The starting design is a 65-residue minibinder that rests its first helix, its fourth helix and the loop preceding the fourth against strands and loops of the target, a DUF3788 domain-containing protein.

Target sequence: MSYERLLNKEQKPGEEQIVKTIGENAPLWLDMRTFIEAHYDFVPEVVFFTKKYGWTIRYRKSGKTLVYLFPEAGAFSILLVLGRKEAEKAEEIKSQLNSKVRSVFENTEQLHDGRWLWIRVLSKSDVESVKLLLQSKRKSIKV

Starting binder sequence: MDPRVRKLFRGLFAEESEYEEFMSEAEAVVDNSSLSRKEKRERLKKVALKYIGVGPDDIINMLLG

The predicted pose of the binder on its target:
Amino acid sequence: MSYERLLNKEQKPGEEQIVKTIGENAPLWLDMRTFIEAHYDFVPEVVFFTKKYGWTIRYRKSGKTLVYLFPEAGAFSILLVLGRKEAEKAEEIKSQLNSKVRSVFENTEQLHDGRWLWIRVLSKSDVESVKLLLQSKRKSIKV
Amino acid sequence: MDPRVRKLFRGLFAEESEYEEFMSEAEAVVDNSSLSRKEKRERLKKVALKYIGVGPDDIINMLLG
């Protein structure tokens, strides 16, 4: 499986197309989106990233991005950028991450203004680990 | 520019030529001693949007440090 992305800049995807593309793992996508929208006041926007990564759902507020979600055939990936203090908070909870997500966190270098975590979400355990990292980046609002 | 930062940005592009154009324009702004940090941010926003369609806050932060 190649996890093909939505790469046509001329064809902005709707939610129905995204869900169809993700297929059997669409419940993981919906779980992630429901969590973000219930816990944060960041605004989702469908935007084109690059010709390599294609279309993304970006959650952004006041010039700050919380997370990017990239639909793929059979899955989705996320980009989470952790600043130095945010990565320090993630370090405190890294034992609660599943082995895959923990490995991405530990093996991604902290460059001066960010640690760029690329995670393909393939399981409920991946979803739960990304939720923990999101909370390390931004404290959730009360739901 | 830090080789690790260059590697990160190269990974955002499918084609080497597109990456080289982006980096050339970005470095021209970063290395322009006549510009304030604020002016660099505004110009880098335009460079990033030309090649990357999302709001460029993470991109600009990585370029300026």
């Amino acid at each position: 499986m190649s996890y093909e992305r939505l790469l046509n800049k001329e064809q902005k995807p709707g939610e129905e197309q995204i869900v169809k593309t993700i297929g059997e793992n669409a419940p993981l996508w919906l779980d992630m989106r429901t969590f973000i929208e219930a816990h944060y006041d960041f605004v989702p926007e469908v935007v084109f990233f690059t010709k390599k990564y294609g279309w993304t759902i970006r959650y952004r507020k006041s010039g700050k991005t919380l997370v990017y979600l990239f639909p793929e055939a059979g899955a989705f990936s996320i980009l989470l950028v952790l600043g130095r203090k945010e990565a320090e908070k993630a370090e405190e909870i890294k034992s609660q991450l599943n082995s895959k997500v923990r490995s991405v966190f530990e093996n991604t270098e902290q460059l001066h203004d960010g640690r760029w975590l690329w995670i393909r979400v393939l399981s409920k355990s991946d979803v739960e680990s990304v939720k923990l990292l999101l909370q390390s980046k931004r404290k959730s609002i009360k739901v | 520019m830090d080789p690790r930062v260059r590697k990160l940005f190269r990974g955002l592009f499918a084609e080497e030529s597109e990456y080289e154009e982006f980096m050339s324009e970005a470095e021209a702004v970063v290395d322009n001693s006549s510009l304030s940090r604020k002016e660099k941010r505004e110009r880098l926003k335009k460079v990033a949007l030309k090649y990357i369609g999302v709001g460029p806050d993470d991109i600009i932060n990585m370029l300026l440090g």

On binder helix 1, R4, L8 and L12 together cover target F49, E109, L111 and W116. The binder loop from I52 to V54 runs along target residues 47 to 50 and pairs with their backbone. On helix 4, binder D57 and D58 make polar contacts with target R60, T65 and Y68, while binder I59 and M62 lie against target W116. All structures and outcomes here are computed predictions, and none comes from an experiment. Each round alters the best binder so far, called the template.

Round 1 replaces V with T at position 54, where the loop valine touches target V47, F49 and Y68 and pairs with the backbone of F48. The variant's predicted binding outperforms that of the template. The threonine stays against target V47 and hydrogen bonds to target R58, suggesting that a hydroxyl on a similarly shaped side chain suits this partly polar spot. T54 is carried forward.

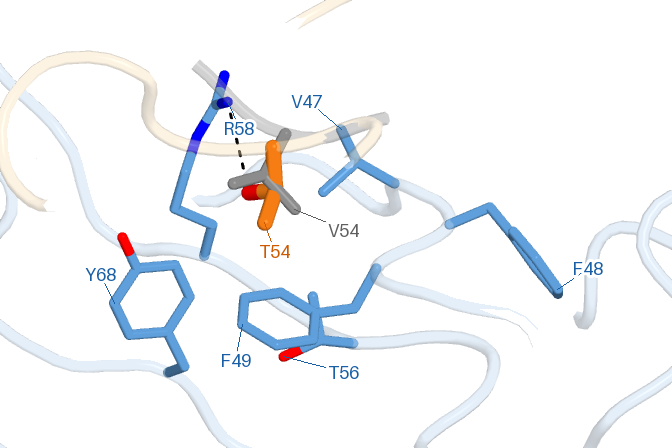
V to T at position 54, with the old side chain in gray, the new one in orange, and target residues including V47, F49, R58 and Y68 in blue. The close-ups each come from a single predicted structure, whose polar contacts are dashed; some don't hold up in repeat predictions, and the text doesn't count them.

Round 2 combines L to E at position 8 with I to V at position 52. The helix 1 leucine contacts target W116, and the loop isoleucine contacts target F49 and T50. Computed affinity is far lower than the template's. No reliable pose emerges; a charge beside the tryptophan and a smaller loop side chain could each be responsible.

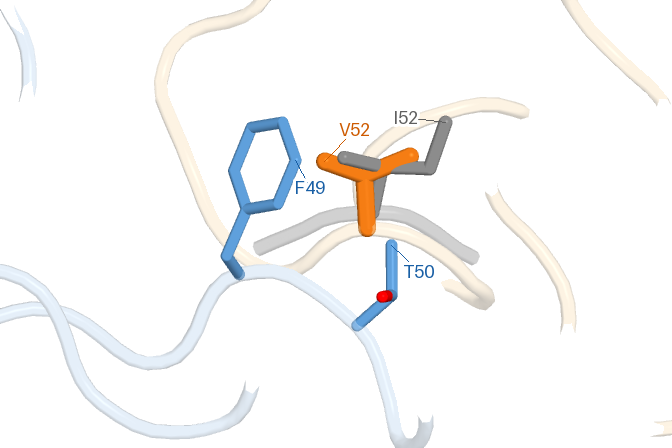
I to V at position 52, with target F49 and T50.

Round 3 changes I to E at position 52, the residue lying against target F49 and T50. The modelled interaction loses much of its strength against the template. The glutamate forms a salt bridge with target K9, but binder G53 loses its backbone bonds to target F48 and F49, and binder T54 its bond to target R58. In this loop, the new charge pair apparently cannot repay the disturbance.

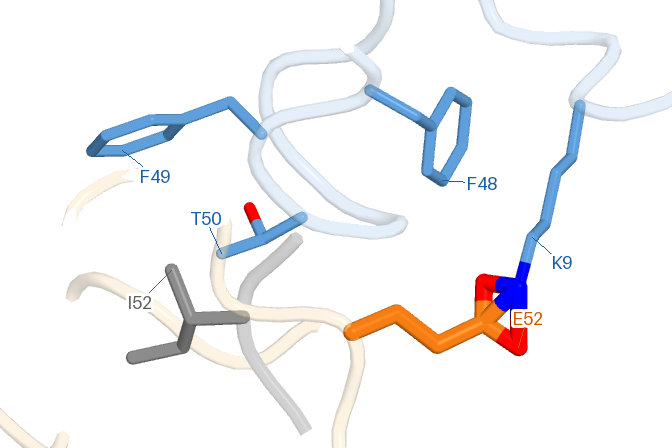
I to E at position 52, with target K9, F48, F49 and T50.

Round 4 changes D to H at position 58 on helix 4, where the aspartate hydrogen bonds to target Y68 and touches V81 and W116. Predicted association is disfavored relative to the template. Histidine keeps these partners, yet the backbone pairing of binder G53 and the salt bridge from binder D57 to target R60 disappear. The larger ring may shift the neighboring segment.

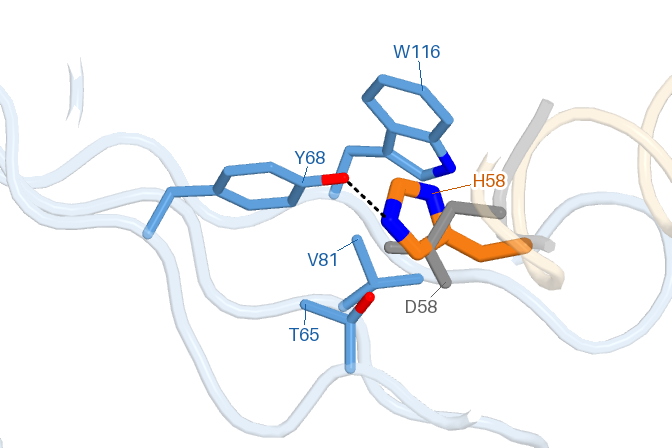
D to H at position 58, with target T65, Y68, V81 and W116.

Round 5 changes D to Y at position 57. This helix 4 aspartate pairs with target R60, hydrogen bonds to T65 and touches G63. The variant underperforms the template in predicted binding. Tyrosine finds no lasting partner, and the loop's backbone bonding to target F48 moves to binder residues 54 and 55. Removing an acid from beside the target's arginine is the likely cost.

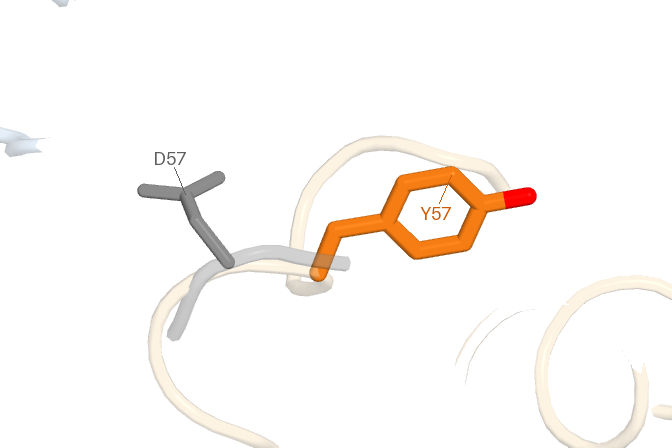
D to Y at position 57, with the old binder laid onto the new pose and no target residue near enough to draw.

Round 6 joins R to K at position 4 with G to I at position 53. The helix 1 arginine leans on target L111, and the loop glycine pairs with the backbone of target F48 and F49. Affinity is predicted to fall far below the template's. The binder cannot be placed with confidence. A branched side chain might hinder the backbone pairing, but the two replacements are not separated.

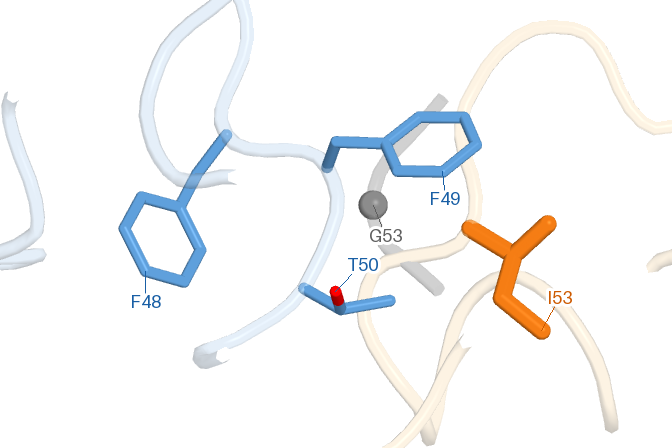
G to I at position 53, with the variant laid onto the earlier pose beside target F48, F49 and T50.

Round 7 changes E to N at position 18, a helix 2 residue that only grazes target K51. The computed interaction is much weaker than the template's, and no dependable pose is found. Lost attraction to the target's lysine-bearing loop may contribute, although so slight a contact does not explain so large an effect.

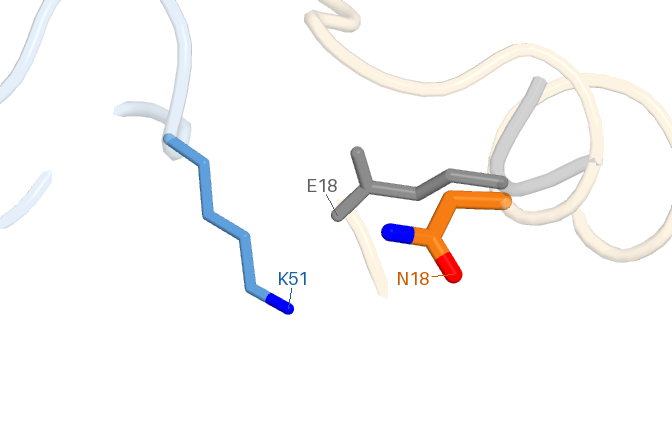
E to N at position 18, with the variant laid onto the earlier pose near target K51.

Round 8 pairs L to I at position 8, which rests on target W116, with E to N at position 18, near target K51. Modelled association is strongly disfavored relative to the template, again without a trustworthy pose. The asparagine alone has such an effect, so little can be inferred about the isoleucine.

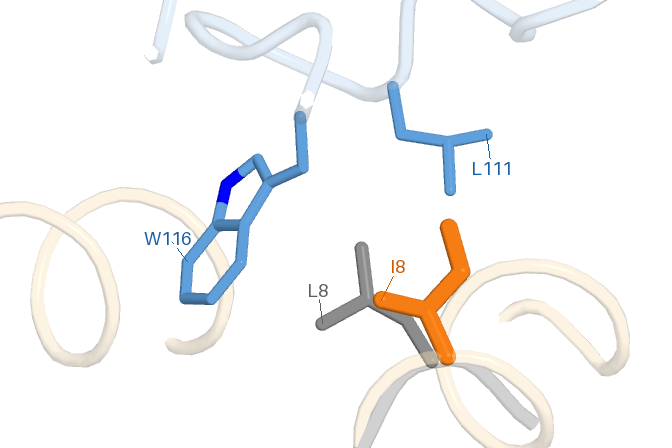
L to I at position 8, with the variant laid onto the earlier pose beside target L111 and W116.

Round 9 alters helix 4 with D to K at position 58 and N to Q at position 61. The aspartate contacts target Y68, V81 and W116, whereas the asparagine has no consistent partner. Predicted binding falls far short of the template's. The lysine retains only target V81, the glutamine brushes target D113, and bonds elsewhere to target F48, R60 and H112 vanish. Charge reversal near a basic surface is a plausible cause, though it is not tested alone.

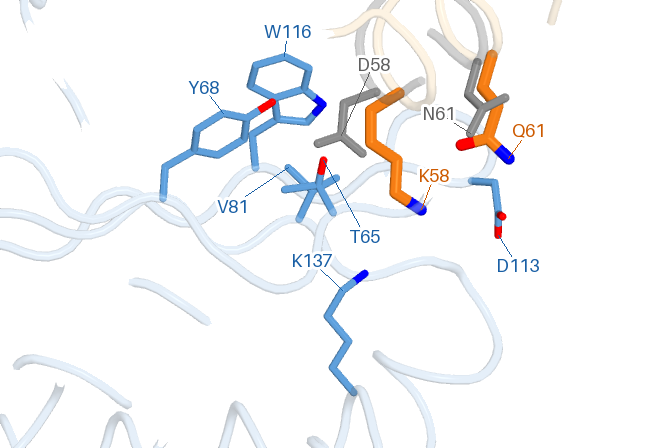
D to K at position 58 and N to Q at position 61, with target residues including Y68, V81, D113 and W116.

Round 10 changes G to V at position 53, whose backbone bonds to target F48 and F49. Expected affinity is much lower than the template's. Valine settles against target F48, while binder T54 loses its bond to target R58 and binder D57 its bond to the backbone of target T65. With isoleucine next to it, the added side chain seems to displace the loop.

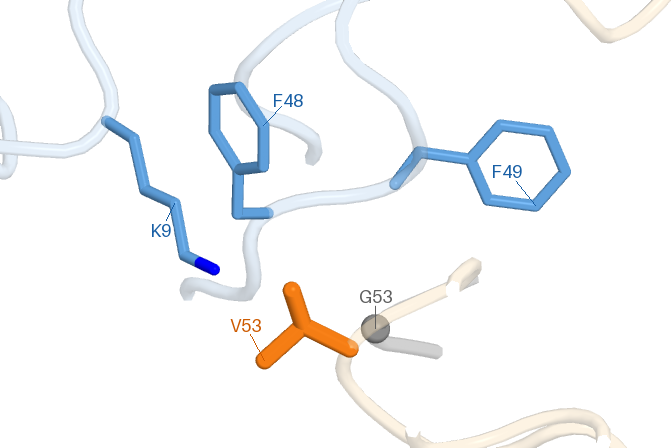
G to V at position 53, with target K9, F48 and F49.

Round 11 changes P to D at position 56, a loop residue with no persistent target contact. The predicted interaction gains greatly in strength over the template. The aspartate forms salt bridges with target R58 and R60 and hydrogen bonds to target T65 and Y68. Binder D57 gives up target R60, and binder G53 its bond to target F48, so a carboxylate in this basic patch appears to be worth more than those contacts. D56 joins T54 in the template.

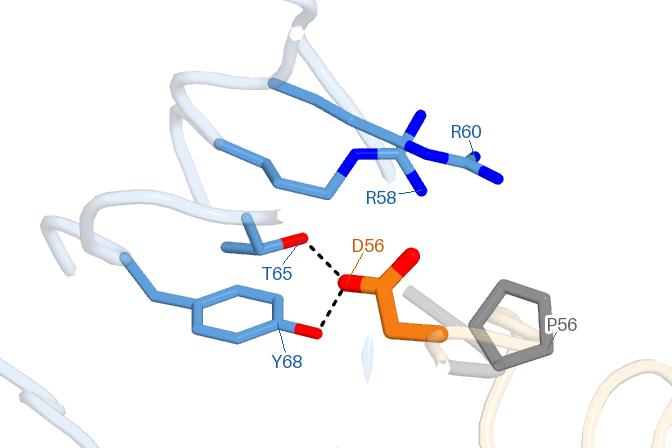
P to D at position 56, with target R58, R60, T65 and Y68.

Round 12 combines I to E at position 52 with T to V at position 54. The isoleucine touches target F49 and T50; the threonine touches target F49 and Y68 and bonds to R58. Computed association is heavily disfavored relative to the template. The glutamate reaches target K9, but the valine only skims target F49 and T50. Losing both the packing and the hydroxyl probably loosens the loop.

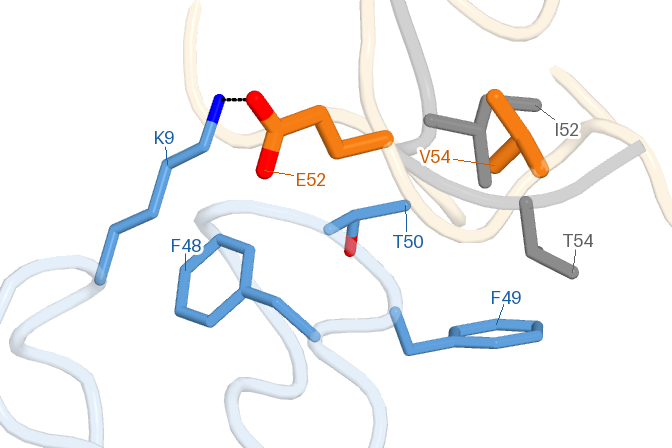
I to E at position 52 and T to V at position 54, with the old binder laid onto the new pose beside target K9, F48, F49 and T50.

Round 13 makes G to I at position 11 and I to Y at position 52. The helix 1 glycine bonds through its backbone to target K52, and the isoleucine sits on target F49 and T50. The variant greatly underperforms the template in modelled binding. Both new residues preserve those contacts, although binder A14 leaves target K52 and binder T54 leaves target Y68. These shifts do not clearly account for the decline.

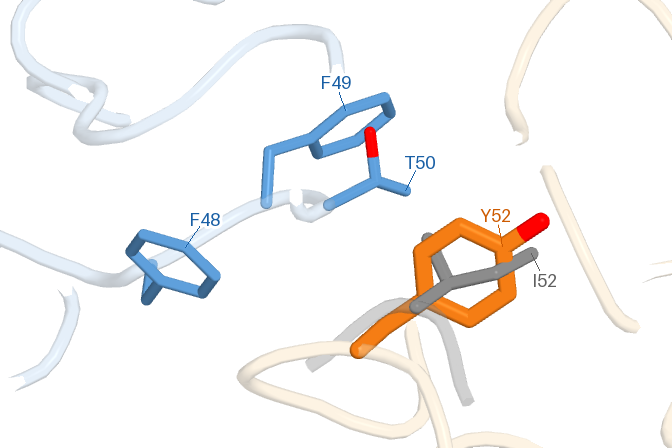
I to Y at position 52, with target F48, F49 and T50.

Round 14 applies G to V at position 53 to the template containing D56, in which the glycine is only lightly in touch with target F48 and F49. Predicted affinity is far lower than the template's. Valine again meets target F48, with no other contact changes to explain the result. The loop may depend on glycine's flexibility while binder I52 is present.

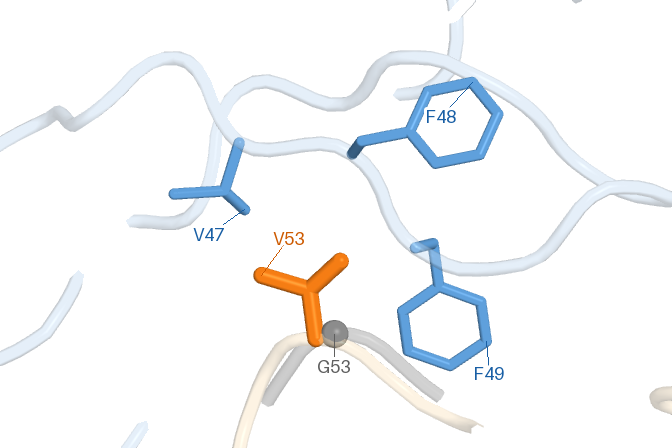
G to V at position 53, with target V47, F48 and F49.

Round 15 applies I to E at position 52 to the same template, replacing the side chain that covers target F49 and T50. The modelled interaction loses strength against the template. Glutamate makes only glancing contact with target residues 48 to 50, and binder T54 releases target R58, though binder D58 gains a bond to target Y68. Lost packing is the likely cost. The larger drop in round 12 suggests that threonine at position 54 still helps.

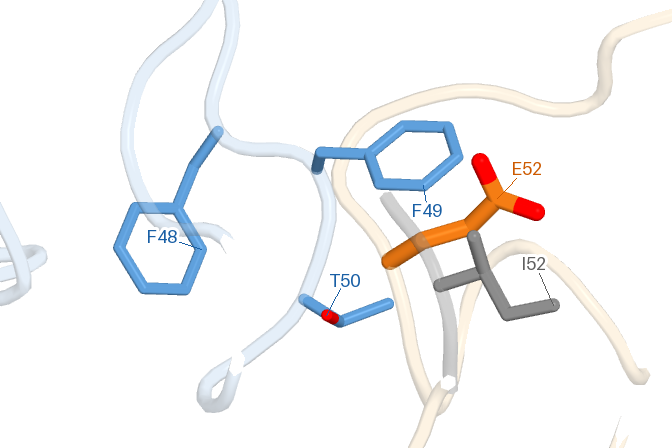
I to E at position 52, with target F48, F49 and T50.

Round 16 changes I to Y at position 52 alone, again at the contact with target F49 and T50. Predicted association is strongly disfavored relative to the template. Tyrosine keeps only target T50, binder T54 lifts off target F49 and Y68, and binder D56 loses target T65. The ring seems too bulky here, and it could by itself account for the outcome of round 13.

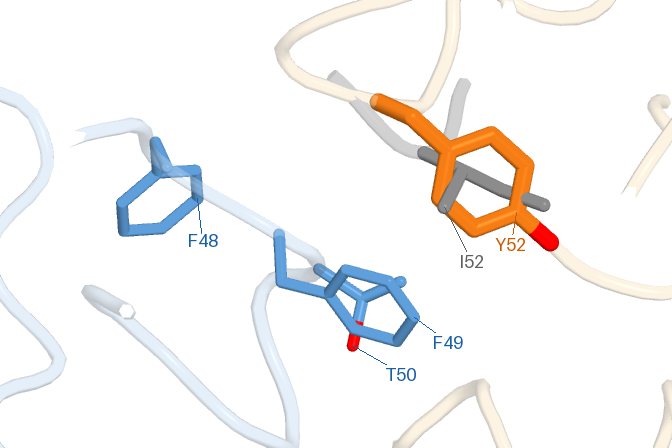
I to Y at position 52, beside target F48, F49 and T50.

Round 17 combines I to E at position 52 with G to V at position 53. The isoleucine rests on target F49 and T50, and the glycine grazes target F48 and F49. The variant's predicted binding outperforms that of the template. Glutamate now forms salt bridges with target K9 and K51, valine lies against target T50, and binder E18 also pairs with target K51. Each replacement is unfavorable alone, so the gain belongs to the pair. Valine plausibly takes over some of the isoleucine's packing, leaving glutamate free to face the lysines. Both are kept.

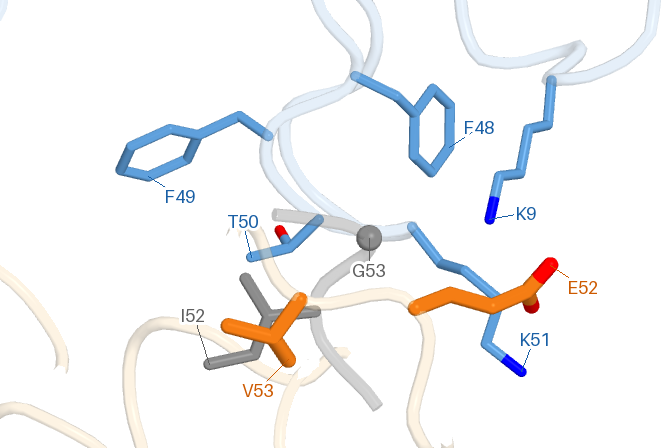
I to E at position 52 and G to V at position 53, with the old binder laid onto the new pose beside target K9, F48, F49, T50 and K51.

The best design overall is that of round 17, carrying E52, V53, T54 and D56. Its interface is modelled with confidence, and its predicted binding is far better than that of the starting design.

Final binder sequence: MDPRVRKLFRGLFAEESEYEEFMSEAEAVVDNSSLSRKEKRERLKKVALKYEVTGDDDIINMLLG

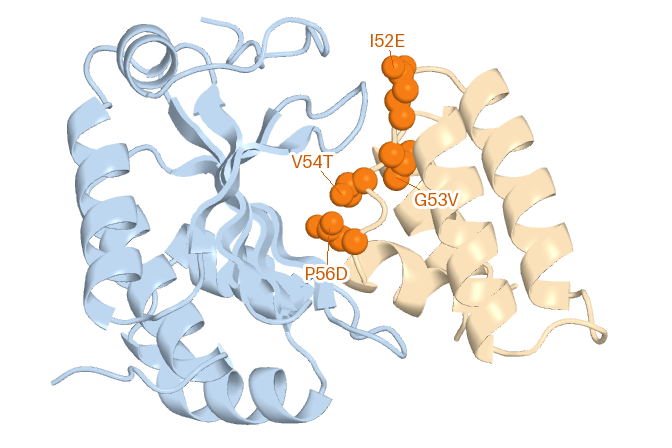
The whole final complex, with the target in pale blue, the binder in pale orange and the side chains that differ from the start as orange spheres.

The predictions favor a binder that offers acidic side chains to the target's basic residues while covering its hydrophobic patch. The largest gain comes from aspartate at binder position 56, facing target R58 and Y68. Threonine is preferred to valine at position 54, where the final loop pairs with the backbone of target F49. Aspartate at position 58, beside target Y68, and glutamate at position 18, beside target K51, are also favored. Binder L8, L12, I59 and M62 supply the nonpolar cover around target L111 and W116, although none is varied alone.

Binder positions 52 and 53 are best chosen together: isoleucine suits a neighboring glycine, and glutamate with valine is predicted to do better still. The predictions disfavor either half of that exchange alone, aromatic bulk at position 52, and the tested replacements that remove the acid at position 18, 57 or 58, with the evidence for position 57 limited to a binder lacking D56.